Sequence variation in a minibinder against poly [ADP-ribose] polymerase

The target was poly [ADP-ribose] polymerase from Sedentaria, or possibly one domain of it, with the sequence: MHPHYQVRKVCRIQNEELWEAFSLKKKWMQKDLTDVNEKLLFHGTRKENVDAIAQQGFDWRISGSSVGTKFGKGSYFARDASYSNNYTDSRQLFLVRVLVGDSVQGYPNYVKPPTKSSPGGKAYNSCVNDSSNPSIYVIFERAQTYPEYLINYTKNS

The starting 81-residue minibinder had the sequence: MSKEEKIKKKVEELAKKVIEEAVKDLENSEDELDAEILLQIYIQLFFIEFDGDPELMEKLSKAARKYFDEYVKEERKRRSQ

Co-folded model of the target and the binder:
């Protein structure tokens, strides 16, 4: 019998303050971008951070201390649940709505996305692990994210 | 039966199992969850162990999608009567 994972409960998180901040940020990004590139991405973290994220969102001081810095010093989100599964110690994952915007290759020293090279250059909106095939996204602004679902699951054997 | 046919059959069996679990949660949910989001969560979580084989993961996802669409179609027929 091989181990497999089973979803036990999916909860929608309702947080008006975070949603209003997210919605306002989206409106501002839409002024500059044809496509804000909104995605649902996974986030895994230690149990002690789960309630804080649901109440306060992804603050780099809360979630950044438990995630890597390979692609920048921000909050990390994954296309694949298998990646985020490595970071939970309570079998809980967030499914997070993320305003990815325009992405650029991330590097460890970034504390914010770099500026685009075009005239009047604005900053990119996110950093990624691989600009040709992104699977990990790094976000530096709390309002670009909304922790929409909390997933509780088990690993059976 | 060929090796590839055995793999296809196993993929379909796993996909059916995933859909049965997802449908049960959809029917019992207190919240109005988007069926598409629930399906993606179940596919992603149920198949975590297959991430090392992206071709197999793609086949599992397509099969799960197919059975989900068929289930929804049949359920709509049943409830419209």
């Amino acid at each position: 019998m091989h181990p497999h994972y089973q979803v036990r409960k999916v909860c929608r998180i309702q947080n008006e303050e975070l949603w209003e901040a997210f919605s306002l940020k989206k409106k501002w990004m839409q002024k500059d971008l044809t496509d804000v590139n909104e995605k649902l991405l996974f986030h895994g973290t230690r149990k002690e951070n789960v309630d804080a994220i649901a109440q306060q969102g992804f603050d780099w001081r809360i979630s950044g201390s438990s995630v890597g810095t390979k692609f920048g010093k921000g909050s990390y989100f994954a296309r694949d649940a298998s990646y985020s599964n490595n970071y939970t110690d309570s079998r809980q994952l967030f499914l997070v709505r993320v305003l990815v915007g325009d992405s650029v290759q991330g590097y460890p020293n970034y504390v914010k996305p770099p500026t685009k090279s075009s005239p009047g250059g604005k900053a990119y909106n996110s950093c990624v692990n691989d600009s040709s095939n992104p699977s990990i996204y790094v976000i530096f602004e709390r309002a670009q994210t909304y922790p929409e679902y909390l997933i509780n699951y088990t690993k059976n054997s | 039966m060929s090796k590839e046919e055995k793999i296809k059959k196993k993929v379909e069996e796993l996909a059916k199992k995933v859909i049965e679990e997802a449908v049960k949660d959809l029917e019992n949910s207190e919240d109005e969850l988007d069926a598409e989001i629930l399906l993606q969560i179940y596919i992603q979580l149920f198949f975590i162990e297959f991430d090392g084989d992206p071709e197999l993961m793609e086949k599992l996802s397509k099969a799960a999608r197919k059975y989900f669409d068929e289930y929804v179609k049949e359920e709509r027929k049943r409830r419209s009567q």

All structures and effects on binding described here were computational predictions rather than measurements.

All told, the D25L+D34E variant was predicted to bind far more weakly than the starting design. Binder D25, in helix 1, had only grazed target V7, and binder D34, in helix 2, had grazed target R12. The variant could not be placed reliably on the target, a loss that such marginal contacts did not explain.

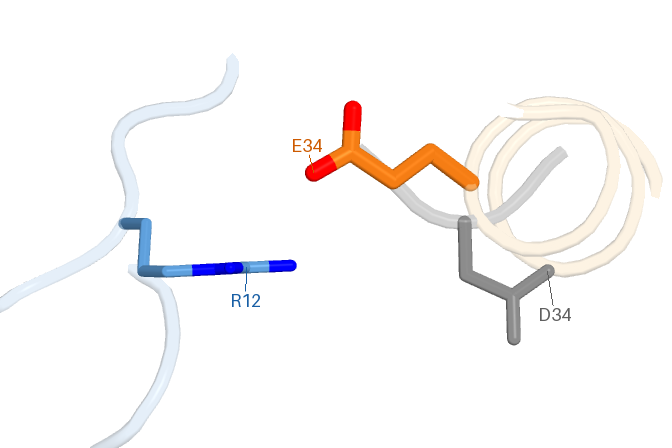
Binder D34E near target R12, overlaid on the parent pose, with the old side chain in gray, the new one in orange and the target in blue. In every panel, a dashed line is a polar contact in that particular model; the discussion ignores those that don't recur across predictions.

The Y42S+L45R+E49A variant was expected to bind much less strongly, and no dependable binding mode emerged. Binder Y42 had rested on target V7, binder L45 on target V7, L93 and Y153, and binder E49 on target H4. Placing a charged arginine among hydrophobic residues was plausibly costly, although this mutation was not isolated.

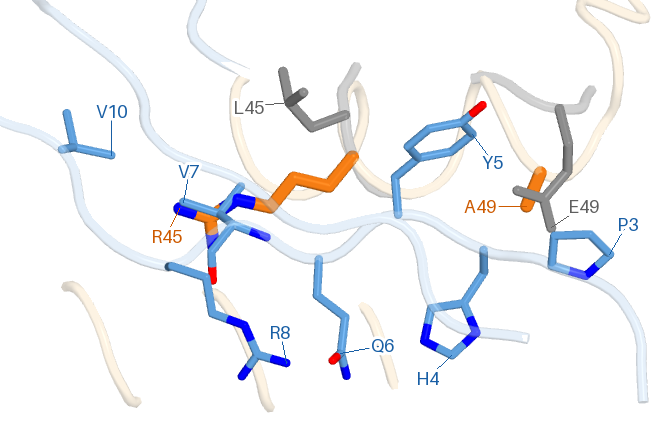
Binder L45R and E49A overlaid on the parent pose, with target P3 through R8 and V10.

For I37A+I48M, the prediction was better binding, and this variant became the parent sequence. In helix 2, binder A37 kept the contact with target Y149 but gave up target L40. The flexible methionine at binder loop position 48 reached target A81 in addition to Y5, S82 and N85. Binder D34 and Q40 also gained hydrogen bonds to target Y149 and L40, respectively, and binder I41 met target Y149. The smaller alanine may have let the helix settle closer, but either mutation could have been responsible.

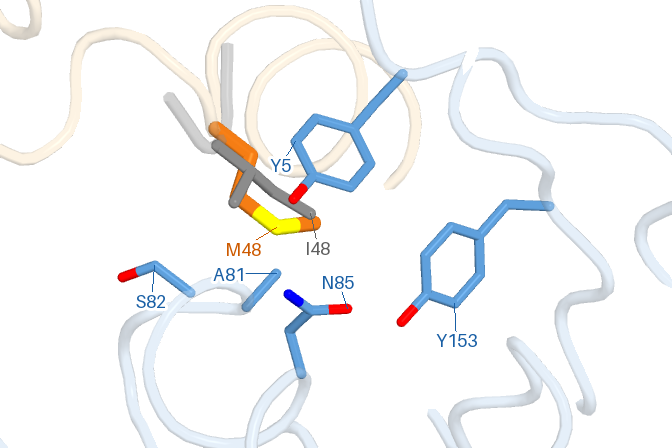
Binder I48M with target Y5, A81, S82, N85 and Y153.

Overall, the D31I+Y42F variant was computed to bind far more weakly than the new parent sequence. Binder loop residue D31 had hydrogen-bonded to the backbone of target R12, whereas the nonpolar isoleucine merely leaned against that residue. Binder F42 still touched target V7, but binder I41 lost target Y149 and binder L45 lost target L93. Both the missing hydrogen bond and the looser packing may have contributed.

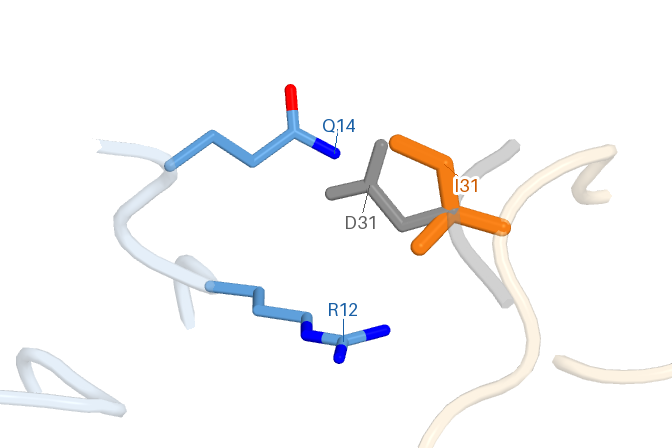
Binder D31I near target R12 and Q14, with the parent binder overlaid on the new pose.

The K10L+Y42F+E49S variant was predicted to bind much less strongly. Binder L10 and F42 retained target M1 and V7, respectively, and binder S49 hydrogen-bonded to the backbone of target H4 and Y5. The losses lay mostly elsewhere, as binder D31, L33 and I41 gave up their respective interactions with target R12, V10 and Y149. The recurrence of Y42F suggested a role for the tyrosine hydroxyl, although no contact revealed one.

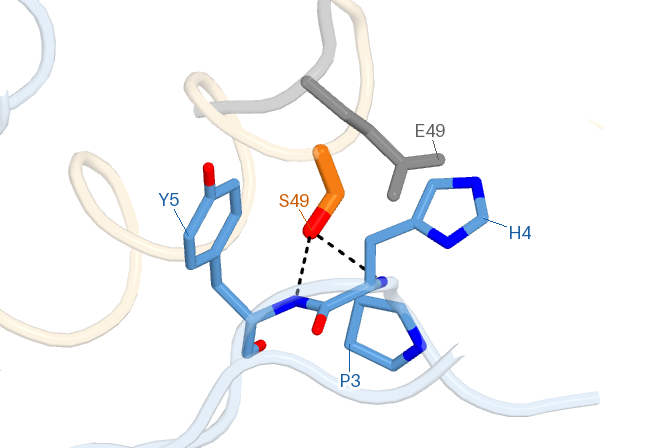
Binder E49S with target P3, H4 and Y5.

For A37F, the outcome was far worse modelled binding, with no credible placement on the target. Binder A37 had sat against target Y149. Since isoleucine had also fitted here, the rigid aromatic ring probably exceeded the space between helix 2 and the target.

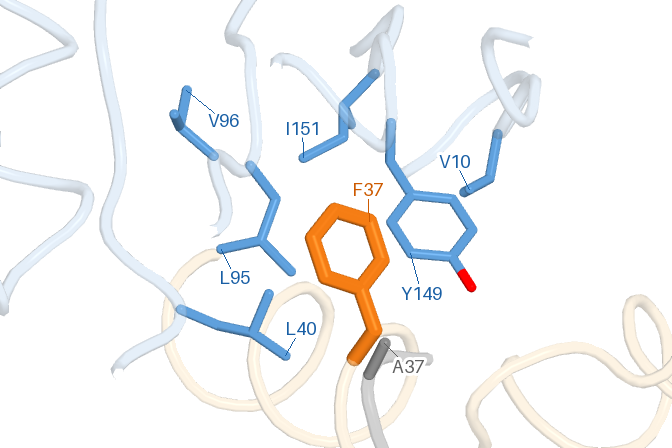
Binder A37F overlaid on the parent pose, among target V10, L40, L95, V96, Y149 and I151.

All told, the L14F variant was predicted to bind about as well as the parent sequence, which was retained. In helix 1, the larger side chain kept target M1 and reached target P3, while binder E49 picked up target Y5. Extra packing near the target's N terminus evidently added little.

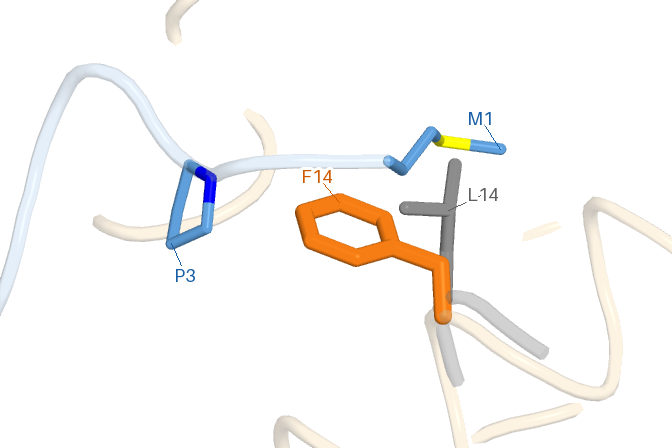
Binder L14F with target M1 and P3.

The I41V+L45W variant was expected to bind much less strongly, and its position on the target became uncertain. Binder I41 had nestled among target V10, L95, Y149 and I151, and binder L45 among target V7, L93 and Y153. Valine may have underfilled one part of this hydrophobic sheet surface, or tryptophan may have crowded the other.

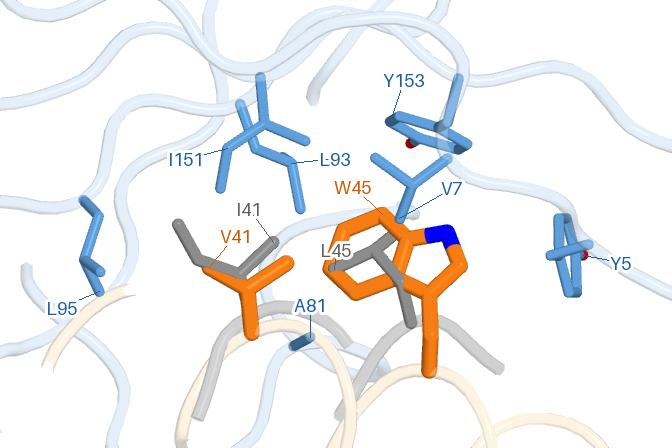
Binder L45W and I41V with target Y5, V7, A81, L93, L95, I151 and Y153.

With L45I, predicted binding improved, and the mutation was carried forward. Binder I45 kept target V7 and Y153 and exchanged target L93 for Y5 and Q6. Binder L14 also gained target P3, and binder E49 gained target Y5. Isoleucine matches leucine in size but branches nearer the backbone, so the benefit likely came from a shape better suited to this strand.

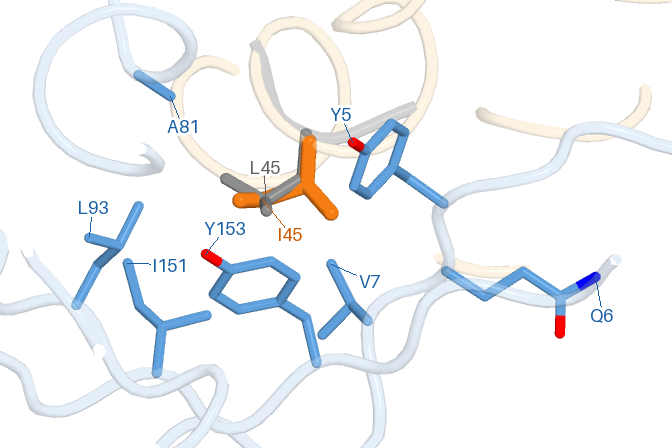
Binder L45I with target Y5, Q6, V7, A81, L93, I151 and Y153.

Taken together, the mutations D34E+L38I+E49S were computed to strengthen binding, and all entered the parent sequence. The longer binder E34 formed a salt bridge with target R12 and lay against target Y149. Binder E30 also paired with that arginine, as binder D31 and E32 released it. Binder I38 only brushed target V10, binder S49 kept the hydrogen bond to the backbone of target H4, and binder F50 gained target M1 and H2. Charge pairing was a plausible source of the gain, though not separable from the other changes.

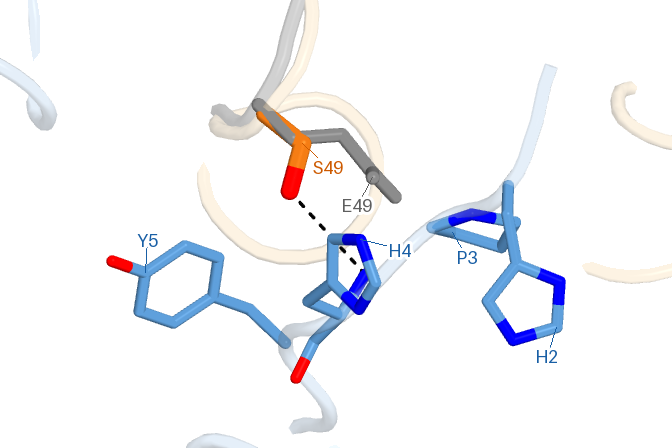
Binder E49S with target H2, P3, H4 and Y5.

The E21Q variant was predicted to bind much less strongly. This helix 1 position scarcely reached target Q6 as either acid or amide. Nevertheless, the binder shifted, and its K10, L14 and E30 parted from target M1, P3 and R12, respectively. The local contact did not explain why removing the charge had this effect.

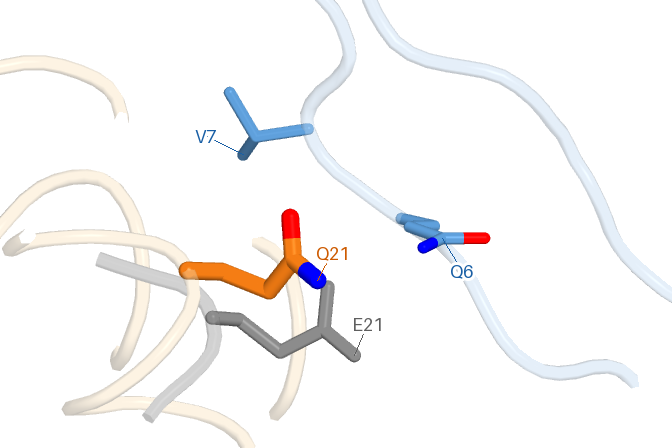
Binder E21Q with target Q6 and V7.

For D25L+S80G, the prediction was far worse binding. Binder L25 packed against target V10, which aspartate had only skimmed, while position 80 in helix 3 remained without a lasting contact. The binder moved, separating its K10, E30 and E34 from target M1, R12 and Y149, respectively. The new hydrophobic contact may have favored a poorer overall orientation.

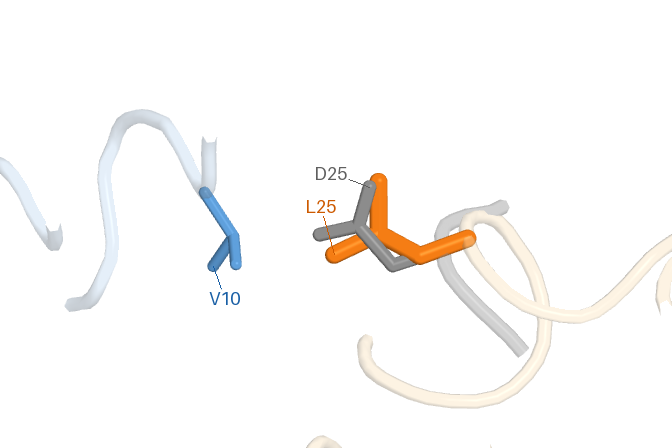
Binder D25L with target V10.

Overall, the S61A variant was modelled as binding far more weakly. Neither residue at this helix 3 position engaged the target consistently, yet binder L14, E30 and F50 lost their respective interactions with target P3, R12 and H2. An indirect effect through the binder's fold was possible, but the contacts offered no direct explanation.

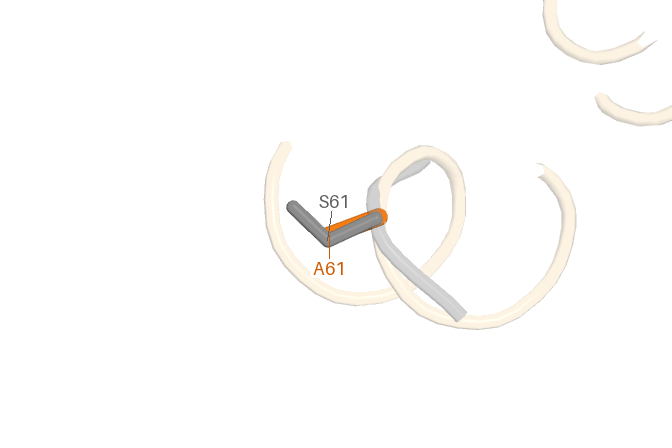
Binder S61A, with no target residue near enough to be drawn.

The E21Q+D25L+S80G variant was expected to bind less strongly. Binder L25 again met target V10, while binder Q21 and G80 made little or no contact. Binder E30 and E34 lost their salt bridges to target R12, and new backbone hydrogen bonds from binder E32 and E34 apparently did not compensate. Why the combination cost less than either E21Q or D25L+S80G was unclear.

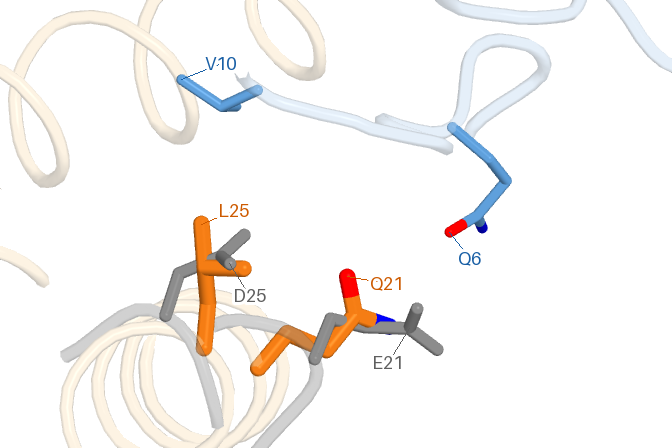
Binder D25L and E21Q with target Q6 and V10.

In the case of D25L+L33E+R79Y, computed binding was far worse, and no reliable complex was obtained. Binder D25 had been marginal to the interface, and binder L33 and R79 had lacked stable target partners, so lost side-chain contacts did not account for the result. D25L had accompanied earlier losses but was never tested alone.

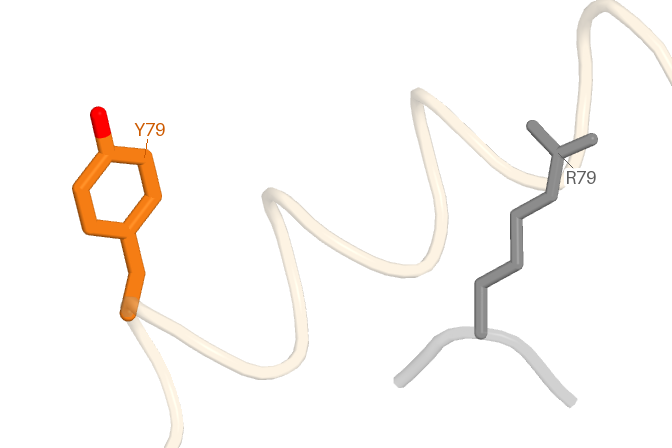
Binder R79Y overlaid on the parent pose, with no target residue near enough to be drawn.

All told, the E30N+Q40M+Y42E variant was predicted to bind far more weakly. The neutral binder N30 lost the salt bridge to target R12. Binder M40 lay against target L40 and L95, replacing glutamine's hydrogen bond to the target L40 backbone and its contact with target F42. Binder E42 put a charge against the nonpolar target V7. Any of these changes could have outweighed the added packing.

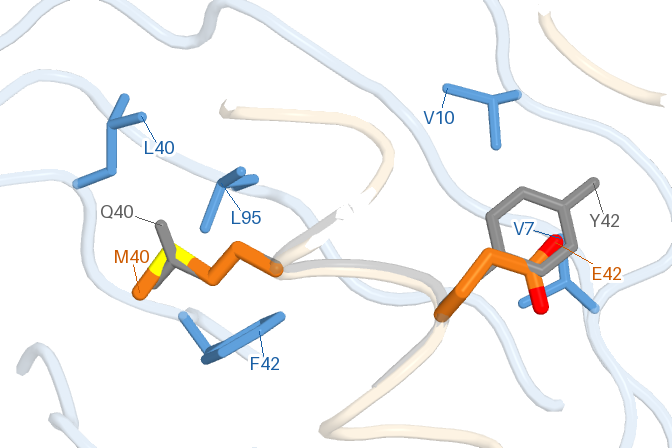
Binder Q40M and Y42E with target V7, V10, L40, F42 and L95.

The L14F+Q40M+S49H variant was expected to bind much less strongly and could not be positioned with confidence. Binder L14 had touched target M1 and P3, while binder Q40 and S49 had hydrogen-bonded to the backbone of target L40 and H4, respectively. Because L14F had been neutral in an earlier parent sequence, disruption of these hydrogen bonds seemed the likelier cause.

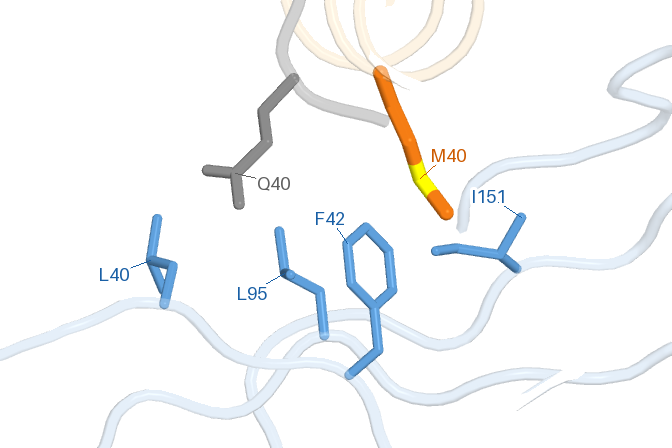
Binder Q40M overlaid on the parent pose, with target L40, F42, L95 and I151.

The best design therefore carried D34E+I37A+L38I+L45I+I48M+E49S and was predicted to bind far better than the starting design, through a confidently modelled interface. Its sequence was: MSKEEKIKKKVEELAKKVIEEAVKDLENSEDELEAEAILQIYIQIFFMSFDGDPELMEKLSKAARKYFDEYVKEERKRRSQ

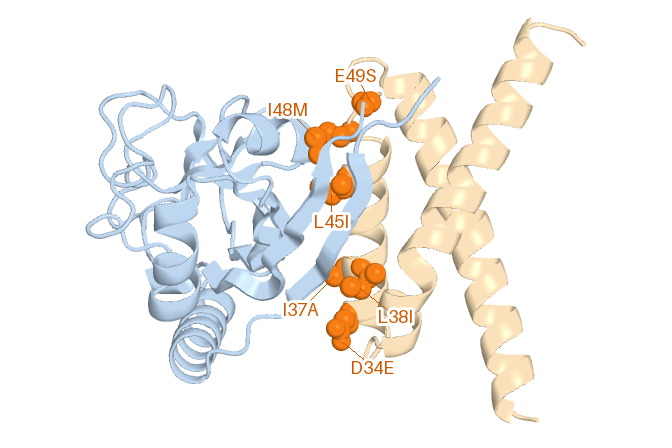
The final complex, with the target in pale blue, the binder in pale orange and the side chains that differ from the start as orange spheres.

The predictions favored a binder whose helix 2 laid modestly sized hydrophobic side chains across the target's strands. Binder A37 met target Y149, binder I41 met target V10, L95, Y149 and I151, and binder I45 met target Y5, V7 and Y153. Only L45I was shown to help on its own. Around this core, the favored design had acidic residues at binder positions 30 and 34 for target R12, and glutamines at 40 and 44 and serine at 49 for hydrogen bonds to the target backbone. Methionine at binder position 48 covered target Y5, A81, S82 and N85, while binder L14 and F50 supplied nonpolar packing at the target's N terminus.

The predictions disfavored phenylalanine at binder position 37, as well as E21Q and S61A despite their minimal contact with the target. On the weaker evidence of combined mutations, they also argued against D25L, Q40M, replacement of binder Y42, and a bulky or charged side chain at binder position 45.